How can a small protein hold on to a surface where nonpolar patches lie among acidic and basic side chains? Covering the patches frees water, but a charge buried along with them needs a partner. The surface here belongs to D,D-heptose 1,7-bisphosphate phosphatase from Rhodobacterales, and the binder is a helical protein of 83 residues. All structures and binding effects described here come from computation, not from experiment.

Target sequence: MLRPALFLDRDGVVNEETNFCHRPEDFHPRKGIFDLVRLARNAGRSVIVVTNQSGIARGLFDEKIYAALTTHMLRLFEQKGAALTDVLHCPYHPEAPLAQYRVDHSWRKPRPGMILEARDRHGLDLAASALIGDRPSDIGAAQAAGLEAACLVGTTLSPEAPRPRRFAVAPDIVAASRWYADLLAKGQGG

Starting binder: MKKLTPEELEARRAKKAEELKKAFLEYAKVTGLEANDENRGLFWRAMRSAPFIQPGMTPEERNEDLAEIDRYFAEEVREALRQ

Predicted structure:
């Protein structure tokens, strides 16, 4: 039987948005994020971060700098008893100044490629999975990948925008965690 | 994109593993992080993204490819620390 997962955006969900965060000293976990990850893990869910990192495409930092920050994040979450299952990033952008990254890539949200890759790596039941993001592109990726649950933190989605069947808006991670706990308790995905 | 021969795939895996070893050992040296298998594994999880995915593979082939690169990477680091 395939396992459900909780998908998380990084910037604005895992850590405070600081625009092109790439240094450990600028990586500030959001209030409630460790509790959210523990909630998912204690419920037997994989927790997977999927993040667009166009700063790489722009040349603001490179894959080595990204890997260093990401290793810092992974260690920190393990130290907090909130281990992350996997992290996937998209360094590509169709308008990238750096030619090697100038690709309209299926991993770039709102396209579902990172979520589909995570499914293949970890044997995930995407229909039973949930996503928490802070941008419409996160919700679009969840919808395109076939997730039935998603929560948008700190903004709104247009009334006509496609969204998973079980969609909510929350003001912060703590509120999103309550939404997620309710999904788990009612057996409605997550 | 043309499917790689078994020989080309093996060479690609070895090349990726050597690149990962060099990057990890440099990272560990610069940051003062211990160069052990636990930290190597975390670094691997940070690095496995689209650049390591060989086009034209089935999901099963991709999972095997990633596992083999991980194994070669671990062997490369272990050998480097012995010397």
């Amino acid at each position: 039987m395939l396992r459900p997962a909780l998908f998380l955006d990084r910037d604005g969900v895992v850590n405070e948005e600081t625009n092109f965060c790439h240094r450990p000293e600028d990586f500030h976990p959001r209030k409630g994020i460790f509790d959210l990850v523990r909630l998912a893990r204690n419920a037997g869910r994989s927790v997977i971060v999927v993040t667009n990192q166009s700063g790489i495409a722009r040349g603001l930092f490179d894959e080595k700098i990204y890997a260093a920050l990401t290793t810092h994040m992974l260690r920190l979450f393990e130290q907090k008893g909130a281990a992350l299952t996997d992290v996937l990033h998209c360094p590509y952008h169709p308008e990238a100044p750096l030619a090697q990254y100038r690709v309209d890539h299926s991993w770039r949200k709102p396209r579902p490629g990172m979520i589909l890759e995570a499914r293949d790596r970890h044997g995930l039941d995407l229909a039973a999975s949930a996503l928490i993001g802070d941008r419409p592109s996160d919700i679009g990726a969840a919808q395109a990948a076939g997730l039935e649950a998603a929560c948008l933190v700190g903004t709104t989605l247009s009334p006509e925008a496609p969204r998973p069947r079980r969609f909510a808006v929350a003001p912060d991670i703590v509120a999103a965690s309550r939404w997620y706990a309710d999904l788990l308790a009612k057996g409605q995905g997550g | 994109m043309k499917k790689l021969t078994p020989e080309e795939l093996e060479a690609r895996r070895a090349k990726k593993a050597e690149e990962l070893k060099k990057a990890f050992l440099e990272y560990a040296k610069v940051t003062g992080l211990e160069a052990n298998d636990e930290n190597r594994g975390l670094f691997w999880r940070a690095m496995r993204s689209a650049p390591f995915i060989q086009p034209g593979m089935t999901p099963e082939e991709r999972n095997e490819d990633l596992a083999e690169i991980d194994r070669y990477f671990a062997e490369e680091v272990r050998e480097a620390l012995r010397q």

The binder's second helix lies against target residues A67, T70, L74, R75, E78, D86 and H89. Its first helix meets target K64, A68 and T71, its third meets E117, D120 and R121, and a loop reaches W107. Mutations always refer to the binder, and each variant is built on and compared with the best design so far, initially the starting one.

What happens when L33I, L42H, A46F and I53T are made together? Predicted affinity decreases sharply, and the variant cannot be placed reliably on the target. In the starting design, L33 rests on target R75, L42 on L74 and R75, A46 on A67 and T70, and I53 on W107. Histidine and threonine make nonpolar contact points more polar, while phenylalanine may overfill alanine's space. No one change can be singled out.

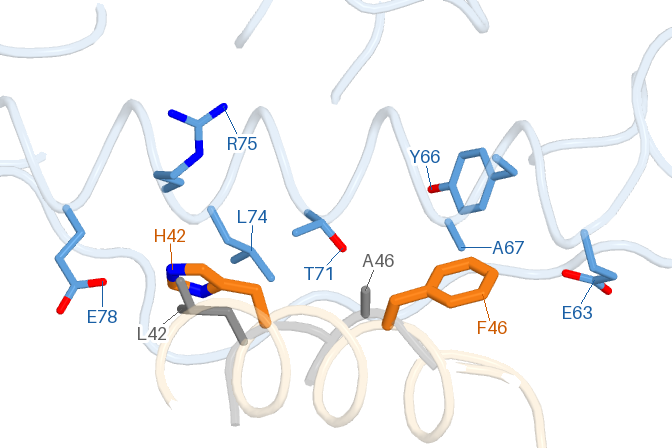
A46F and L42H near target A67, T71, L74 and R75, with old side chains in gray, new ones in orange and target residues in blue. Dashes in these pictures mark polar contacts in a single prediction; some don't hold up in repeat predictions, and the text doesn't count them.

How does the pair A46L and L66Q fare? It brings a large decrease in predicted affinity, with no dependable binding arrangement. Leucine may be too bulky where binder A46 met target A67 and T70. Glutamine, meanwhile, puts a polar amide where L66 lay against target R121, whose side chain has a nonpolar stem.

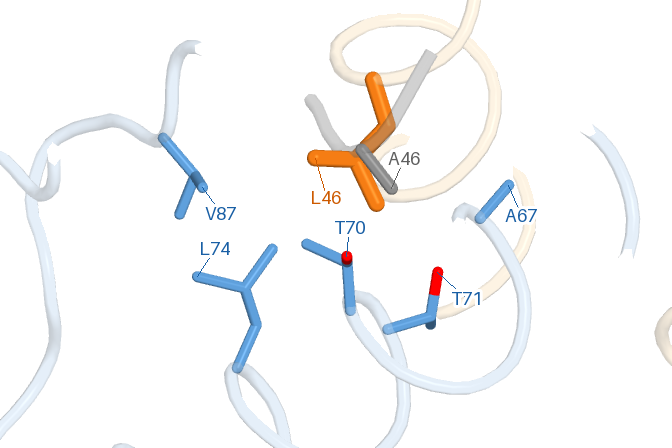
A46L beside target A67, T70, T71 and L74.

What do L42A and N63Q do? Predicted affinity decreases steeply, and the binder's position becomes uncertain. Alanine probably cannot cover target L74 and R75 as L42 did. Glutamine keeps the amide with which N63 hydrogen-bonded to the backbone of target D120, but its extra carbon may misplace it.

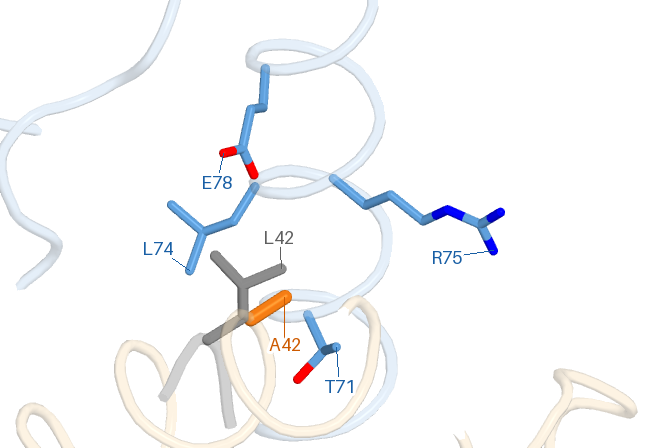
L42A with target T71, L74, R75 and E78.

What follows from N39T, P51S, P59R and R62M? Predicted affinity decreases. The binder's R59, replacing a proline that touched target D120, takes over the salt bridges to E117 and D120 that R62 made. M62 finds no lasting contact, and binder N63 loses its hydrogen bond to the D120 backbone. T39 gives up a faint contact with target R75, while S51 only grazes E63 and Y92, as proline did. Moving the positive charge thus preserves the pairing but may disturb the third helix's fit.

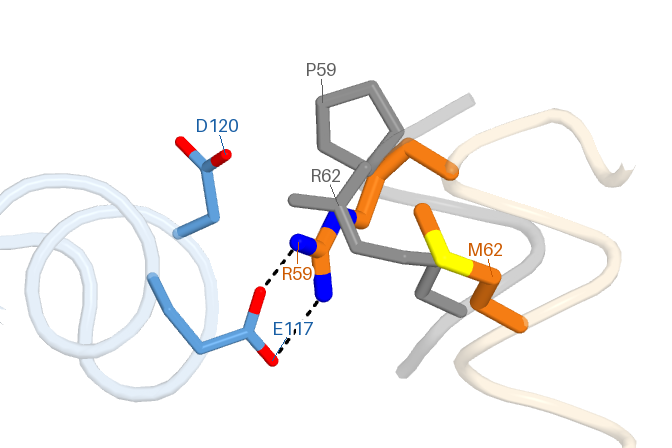
P59R and R62M facing target E117 and D120.

How does the binder respond to E26D, Y27E, R45E and R48H? The decrease in predicted affinity is large, and no trustworthy complex emerges. Binder E26, R45 and R48 had formed salt bridges with target K64, E78 and D86, respectively. These side chains are now shortened, reversed in charge and largely neutralized, in that order. A carboxylate also replaces the ring that covered target A68 and T71. Any of these could contribute.

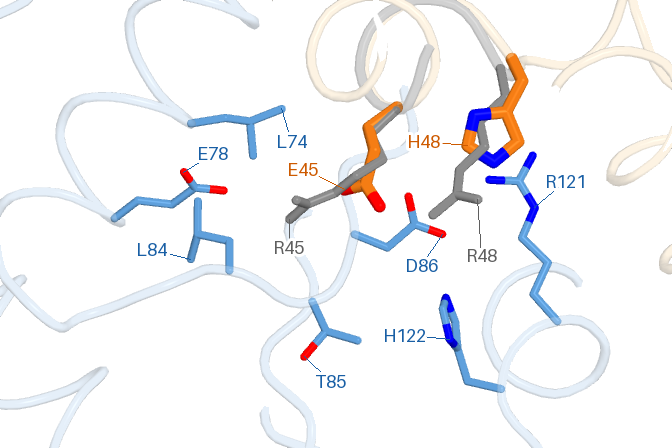
R45E and R48H near target E78, L84, D86 and R121.

What is the effect of R45V with A46F? Predicted affinity decreases greatly, leaving the docking unresolved. Valine cannot reproduce R45's salt bridge to target E78 or its hydrogen bond to the L84 backbone. Every variant that enlarges binder A46 has also fared badly, which suggests little room beside target A67 and T70, though other mutations were always present.

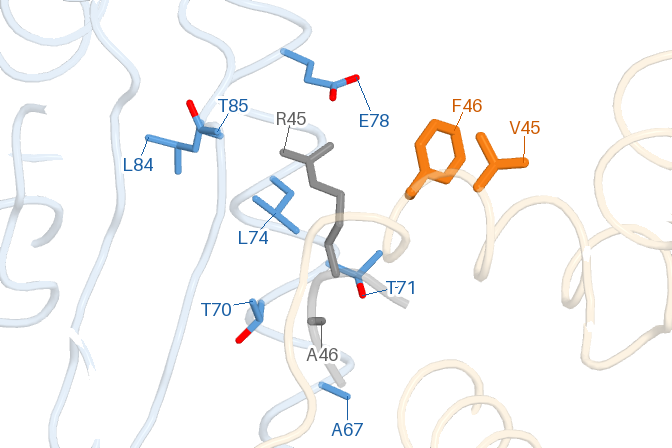
A46F and R45V, laid onto the earlier design's pose, near target A67, T70, L74 and E78.

Where do E38D, F43V, P51L and I53W lead? They decrease predicted affinity. Binder D38 no longer sits close to the like charge of target E78, V43 touches T71 instead of A67, and A46 also gains contact with T71. W53 still meets target W107, but L51 makes no stable contact, binder A50 leaves Y92 and W107, and R48 stops resting on R121. The bulkier loop may sit less well, outweighing any relief from repulsion.

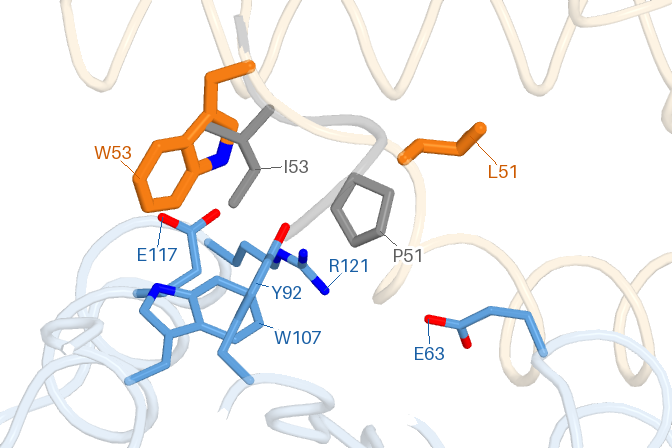
I53W and P51L with target E63, Y92 and W107.

What comes of P51W, I53R, P59Y and R62Y? A large decrease in predicted affinity results. Binder Y59 hydrogen-bonds to target E117 and lies against D120 and R121, Y62 hydrogen-bonds to R121, and F52 reaches W107. However, R62's salt bridges are gone, and neither W51 nor R53 holds on to the target. Binder E26, R48 and S49 also lose contacts with target K64, R121 and H89, respectively. Neutral hydroxyls may be poor substitutes for a positive charge at this acidic patch.

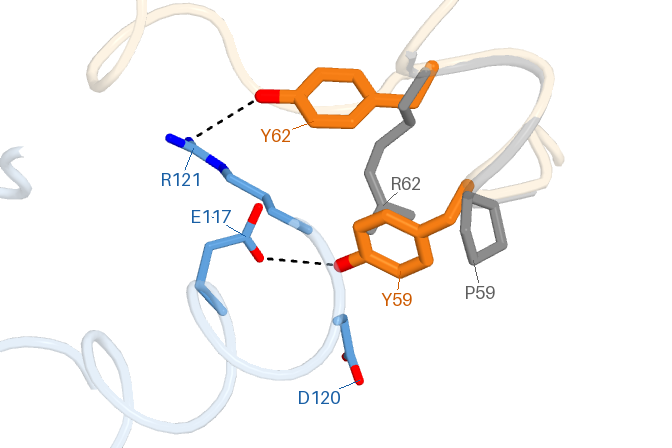
P59Y and R62Y near target E117, D120 and R121, with the old binder laid onto the new pose.

What if the mutations are Y27N, R48Y, I53A and P59A? Predicted affinity decreases substantially. Binder N27 only brushes target K64 and A68, where tyrosine covered A68 and T71. Y48 keeps a backbone hydrogen bond to target R121 but has no salt bridge to D86. The new alanines lose touch with target W107 and D120, and binder A50 slips off Y92 and W107. Losses spread across the interface probably add up.

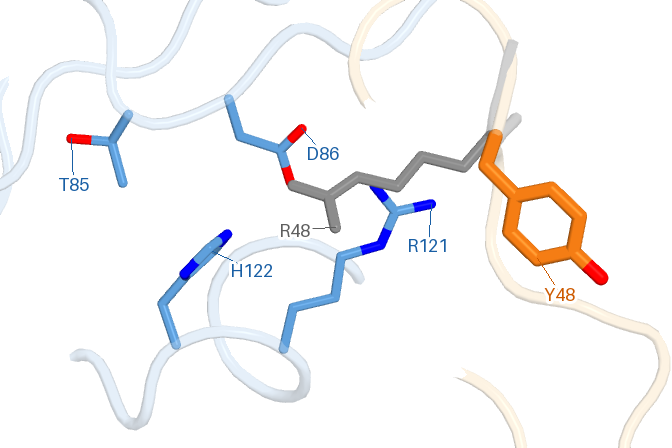
R48Y among target T85, D86, R121 and H122.

How do F43L and S49D affect binding? Predicted affinity again decreases sharply, and the modelled placement is unreliable. Leucine changes the shape that binder F43 presented to target A67. Aspartate puts a charge where S49 sat against target H89, and it may be costly to bury so near the acidic D86.

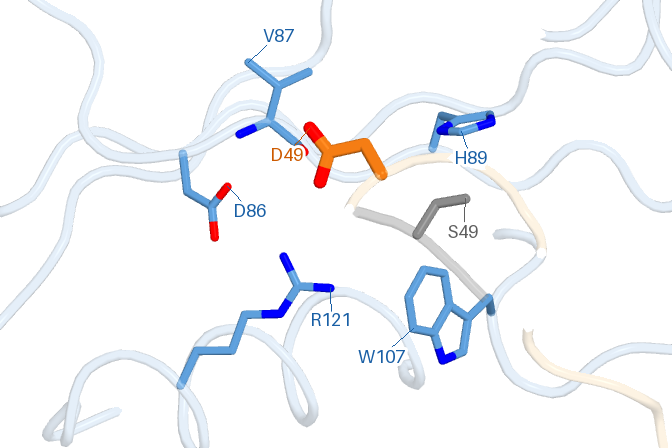
S49D near target D86, V87, H89 and R121.

What does G41K do on its own? Predicted affinity increases, making this the best design so far. Neither glycine nor lysine keeps steady contact with the target. Nearby, binder R45 gains contact with target D86, while R48 stops resting on R121. These shifts do not clearly explain the gain. Lysine favors a helix more than glycine does, so it may steady the second helix.

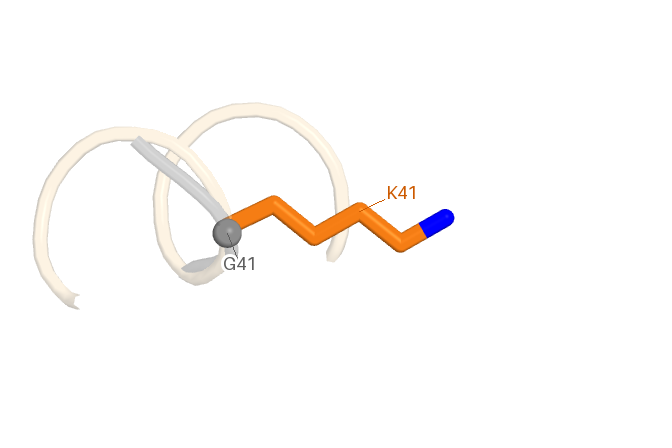
G41K, with no target residue close enough to be drawn.

With K41 in place, what does N63D do? This single mutation causes a large decrease in predicted affinity. Binder N63 hydrogen-bonded to the backbone of target D120, whereas D63 only skims D120 and R121. Aspartate is about the same size, but it cannot donate that bond and brings negative charge near an acid, a likely reason for the loss. New contacts from binder A23, L42 and R48 to target K64, L74 and R121 do not compensate.

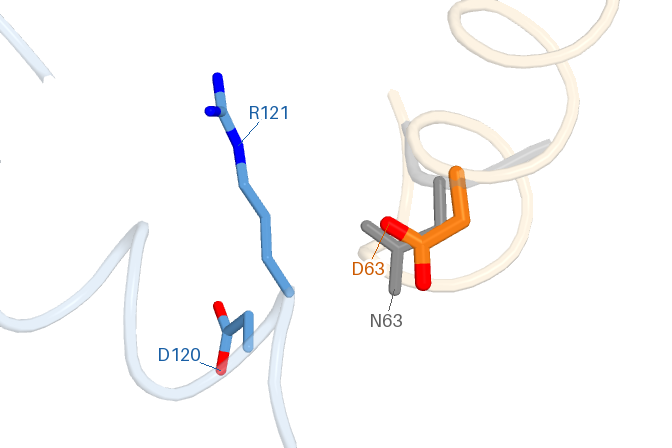
N63D beside target D120 and R121.

What results from L33D, F43S, R45Y and N63W? Predicted affinity decreases heavily, with no credible docked structure. The first two mutations put small polar groups where nonpolar ones touched target R75 and A67. Tyrosine removes R45's charge pairing with target E78, and tryptophan replaces the amide that bonded to the D120 backbone. That last change echoes N63D, but its share is unknown.

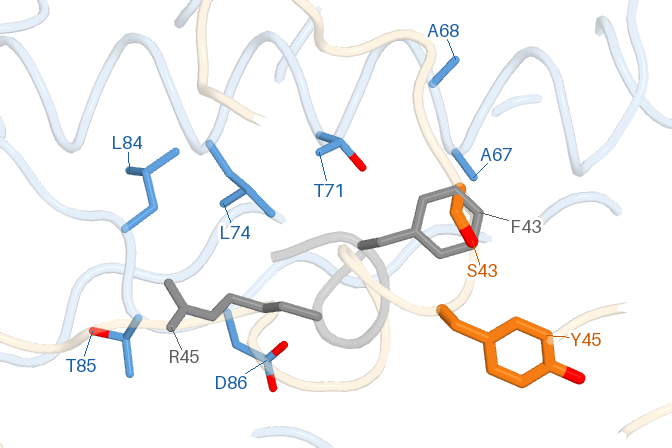
R45Y and F43S, laid onto the earlier design's pose, near target A67, T71, L74 and D86.

How does F43H combine with R48E? The pair decreases predicted affinity by a wide margin. Binder H43 keeps contact with target A67 and adds a hydrogen bond to T71. E48 forms a salt bridge with target R121, but now faces the like charge of D86. Binder R45 switches its salt bridge to D86, abandoning target E78 and the L84 backbone. Position 48 lies between opposite charges, and pairing with D86 appears the more useful choice, although H43 may share the responsibility.

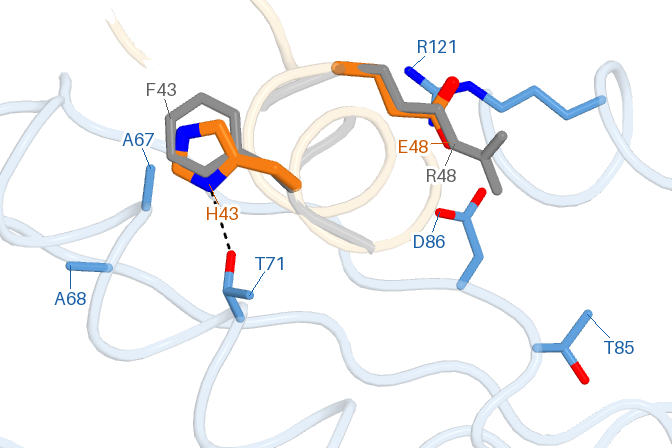
R48E and F43H with target A67, T71, D86 and R121.

What happens with R45I and S49G? Predicted affinity increases, and both mutations are carried forward. Binder I45 keeps contact with target L74 and D86 while giving up arginine's bonds to E78 and the L84 backbone. G49 replaces serine's hydrogen bonds and packing at target H89 with a backbone-to-backbone hydrogen bond. Binder L42 and L66 gain contact with target L74 and R121. The helix may now settle closer, though neither mutation is tested alone. R45 is evidently dispensable here, which points more toward A46F in the earlier R45V variant.

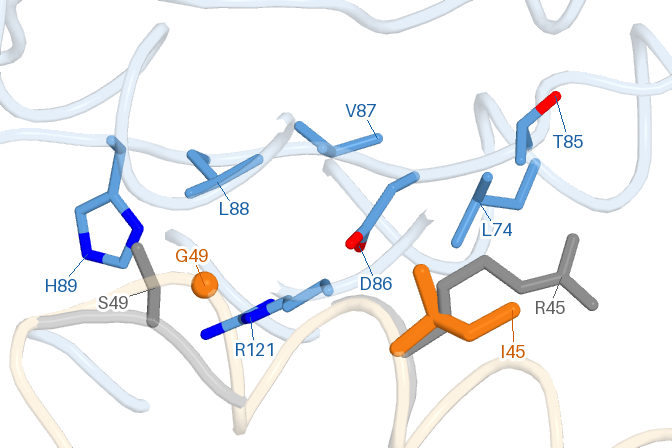
R45I and S49G near target L74, D86, V87 and H89.

What do K16R, Y27M, E38K and M47K do to that design? Together they increase predicted affinity, giving a new best design so far. Binder K38 forms a salt bridge with target E78, turning a repulsion into an attraction, a plausible but unisolated source of the gain. M27 covers target A68 and T71 as tyrosine did, K47 has a lighter touch on A67, and position 16 still has no stable target contact. Binder R48 gains a hydrogen bond to the target's T85 backbone, and F52 meets E117. Binder N39, L42 and F43 lose contacts with target R75, E78 and A67, respectively.

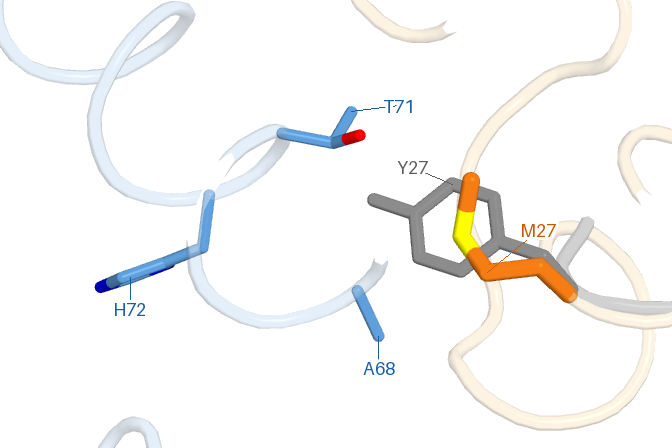
Y27M beside target A68, T71 and H72.

What is the outcome of N39E, F43Y, R48N and G49S? Predicted affinity decreases sharply, and the binding geometry is left in doubt. Binder N39 and F43 had only glancing contacts, with target R75 and with A67 and T71. Asparagine cannot replace R48's salt bridge to target D86, and serine may hinder G49's backbone approach to H89. Serine was tolerated earlier, however, so the lost arginine is the stronger suspect.

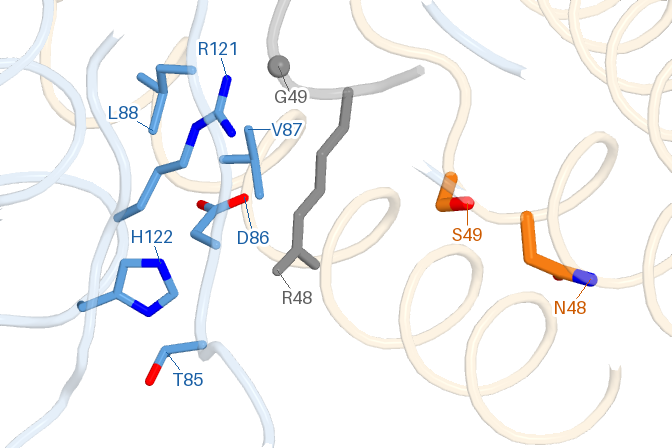
R48N and G49S, laid onto the earlier design's pose, near target T85, D86, V87 and R121.

The best design overall carries K16R, Y27M, E38K, G41K, R45I, M47K and S49G. Its predicted affinity is far higher than the starting design's, and its interface is modelled with confidence.

Final binder: MKKLTPEELEARRAKRAEELKKAFLEMAKVTGLEANDKNRKLFWIAKRGAPFIQPGMTPEERNEDLAEIDRYFAEEVREALRQ

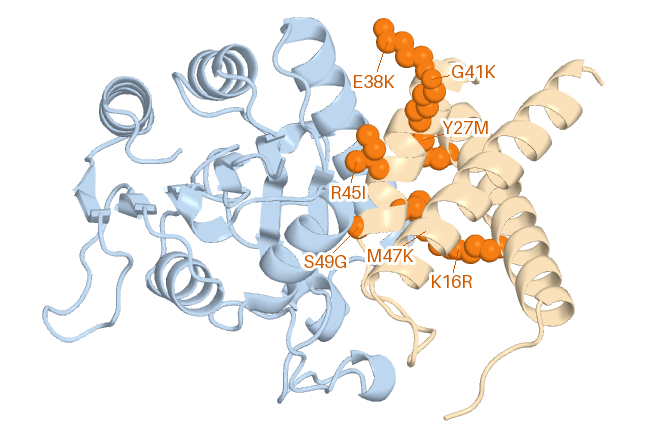
The whole final complex, with the target in pale blue, the binder in pale orange and side chains that differ from the start as orange spheres.

For this target, the predictions favor a nonpolar core with matched charges around it, though most of the evidence comes from combined mutations. Binder M27 covers target A68 and T71, while L33, L42 and I45 cover the L74 and R75 patch. Small residues suit position 46, against target T70, and position 49, where the backbone bonds to H89. Binder P51 rests on target P91, Y92 and W107, F52 on E117, P59 on D120, and L66 on R121. Among the charges, binder E26 pairs with target K64, K38 with E78, R48 with D86, and R62 with E117 and D120.

The single mutations support a hydrogen-bond donor, asparagine, at binder position 63, and lysine over glycine at 41. The predictions argue against bulk at 46, acids at 48, 49 or 63, polar replacements at 27 or 42, and giving up the arginine at 48 or 62.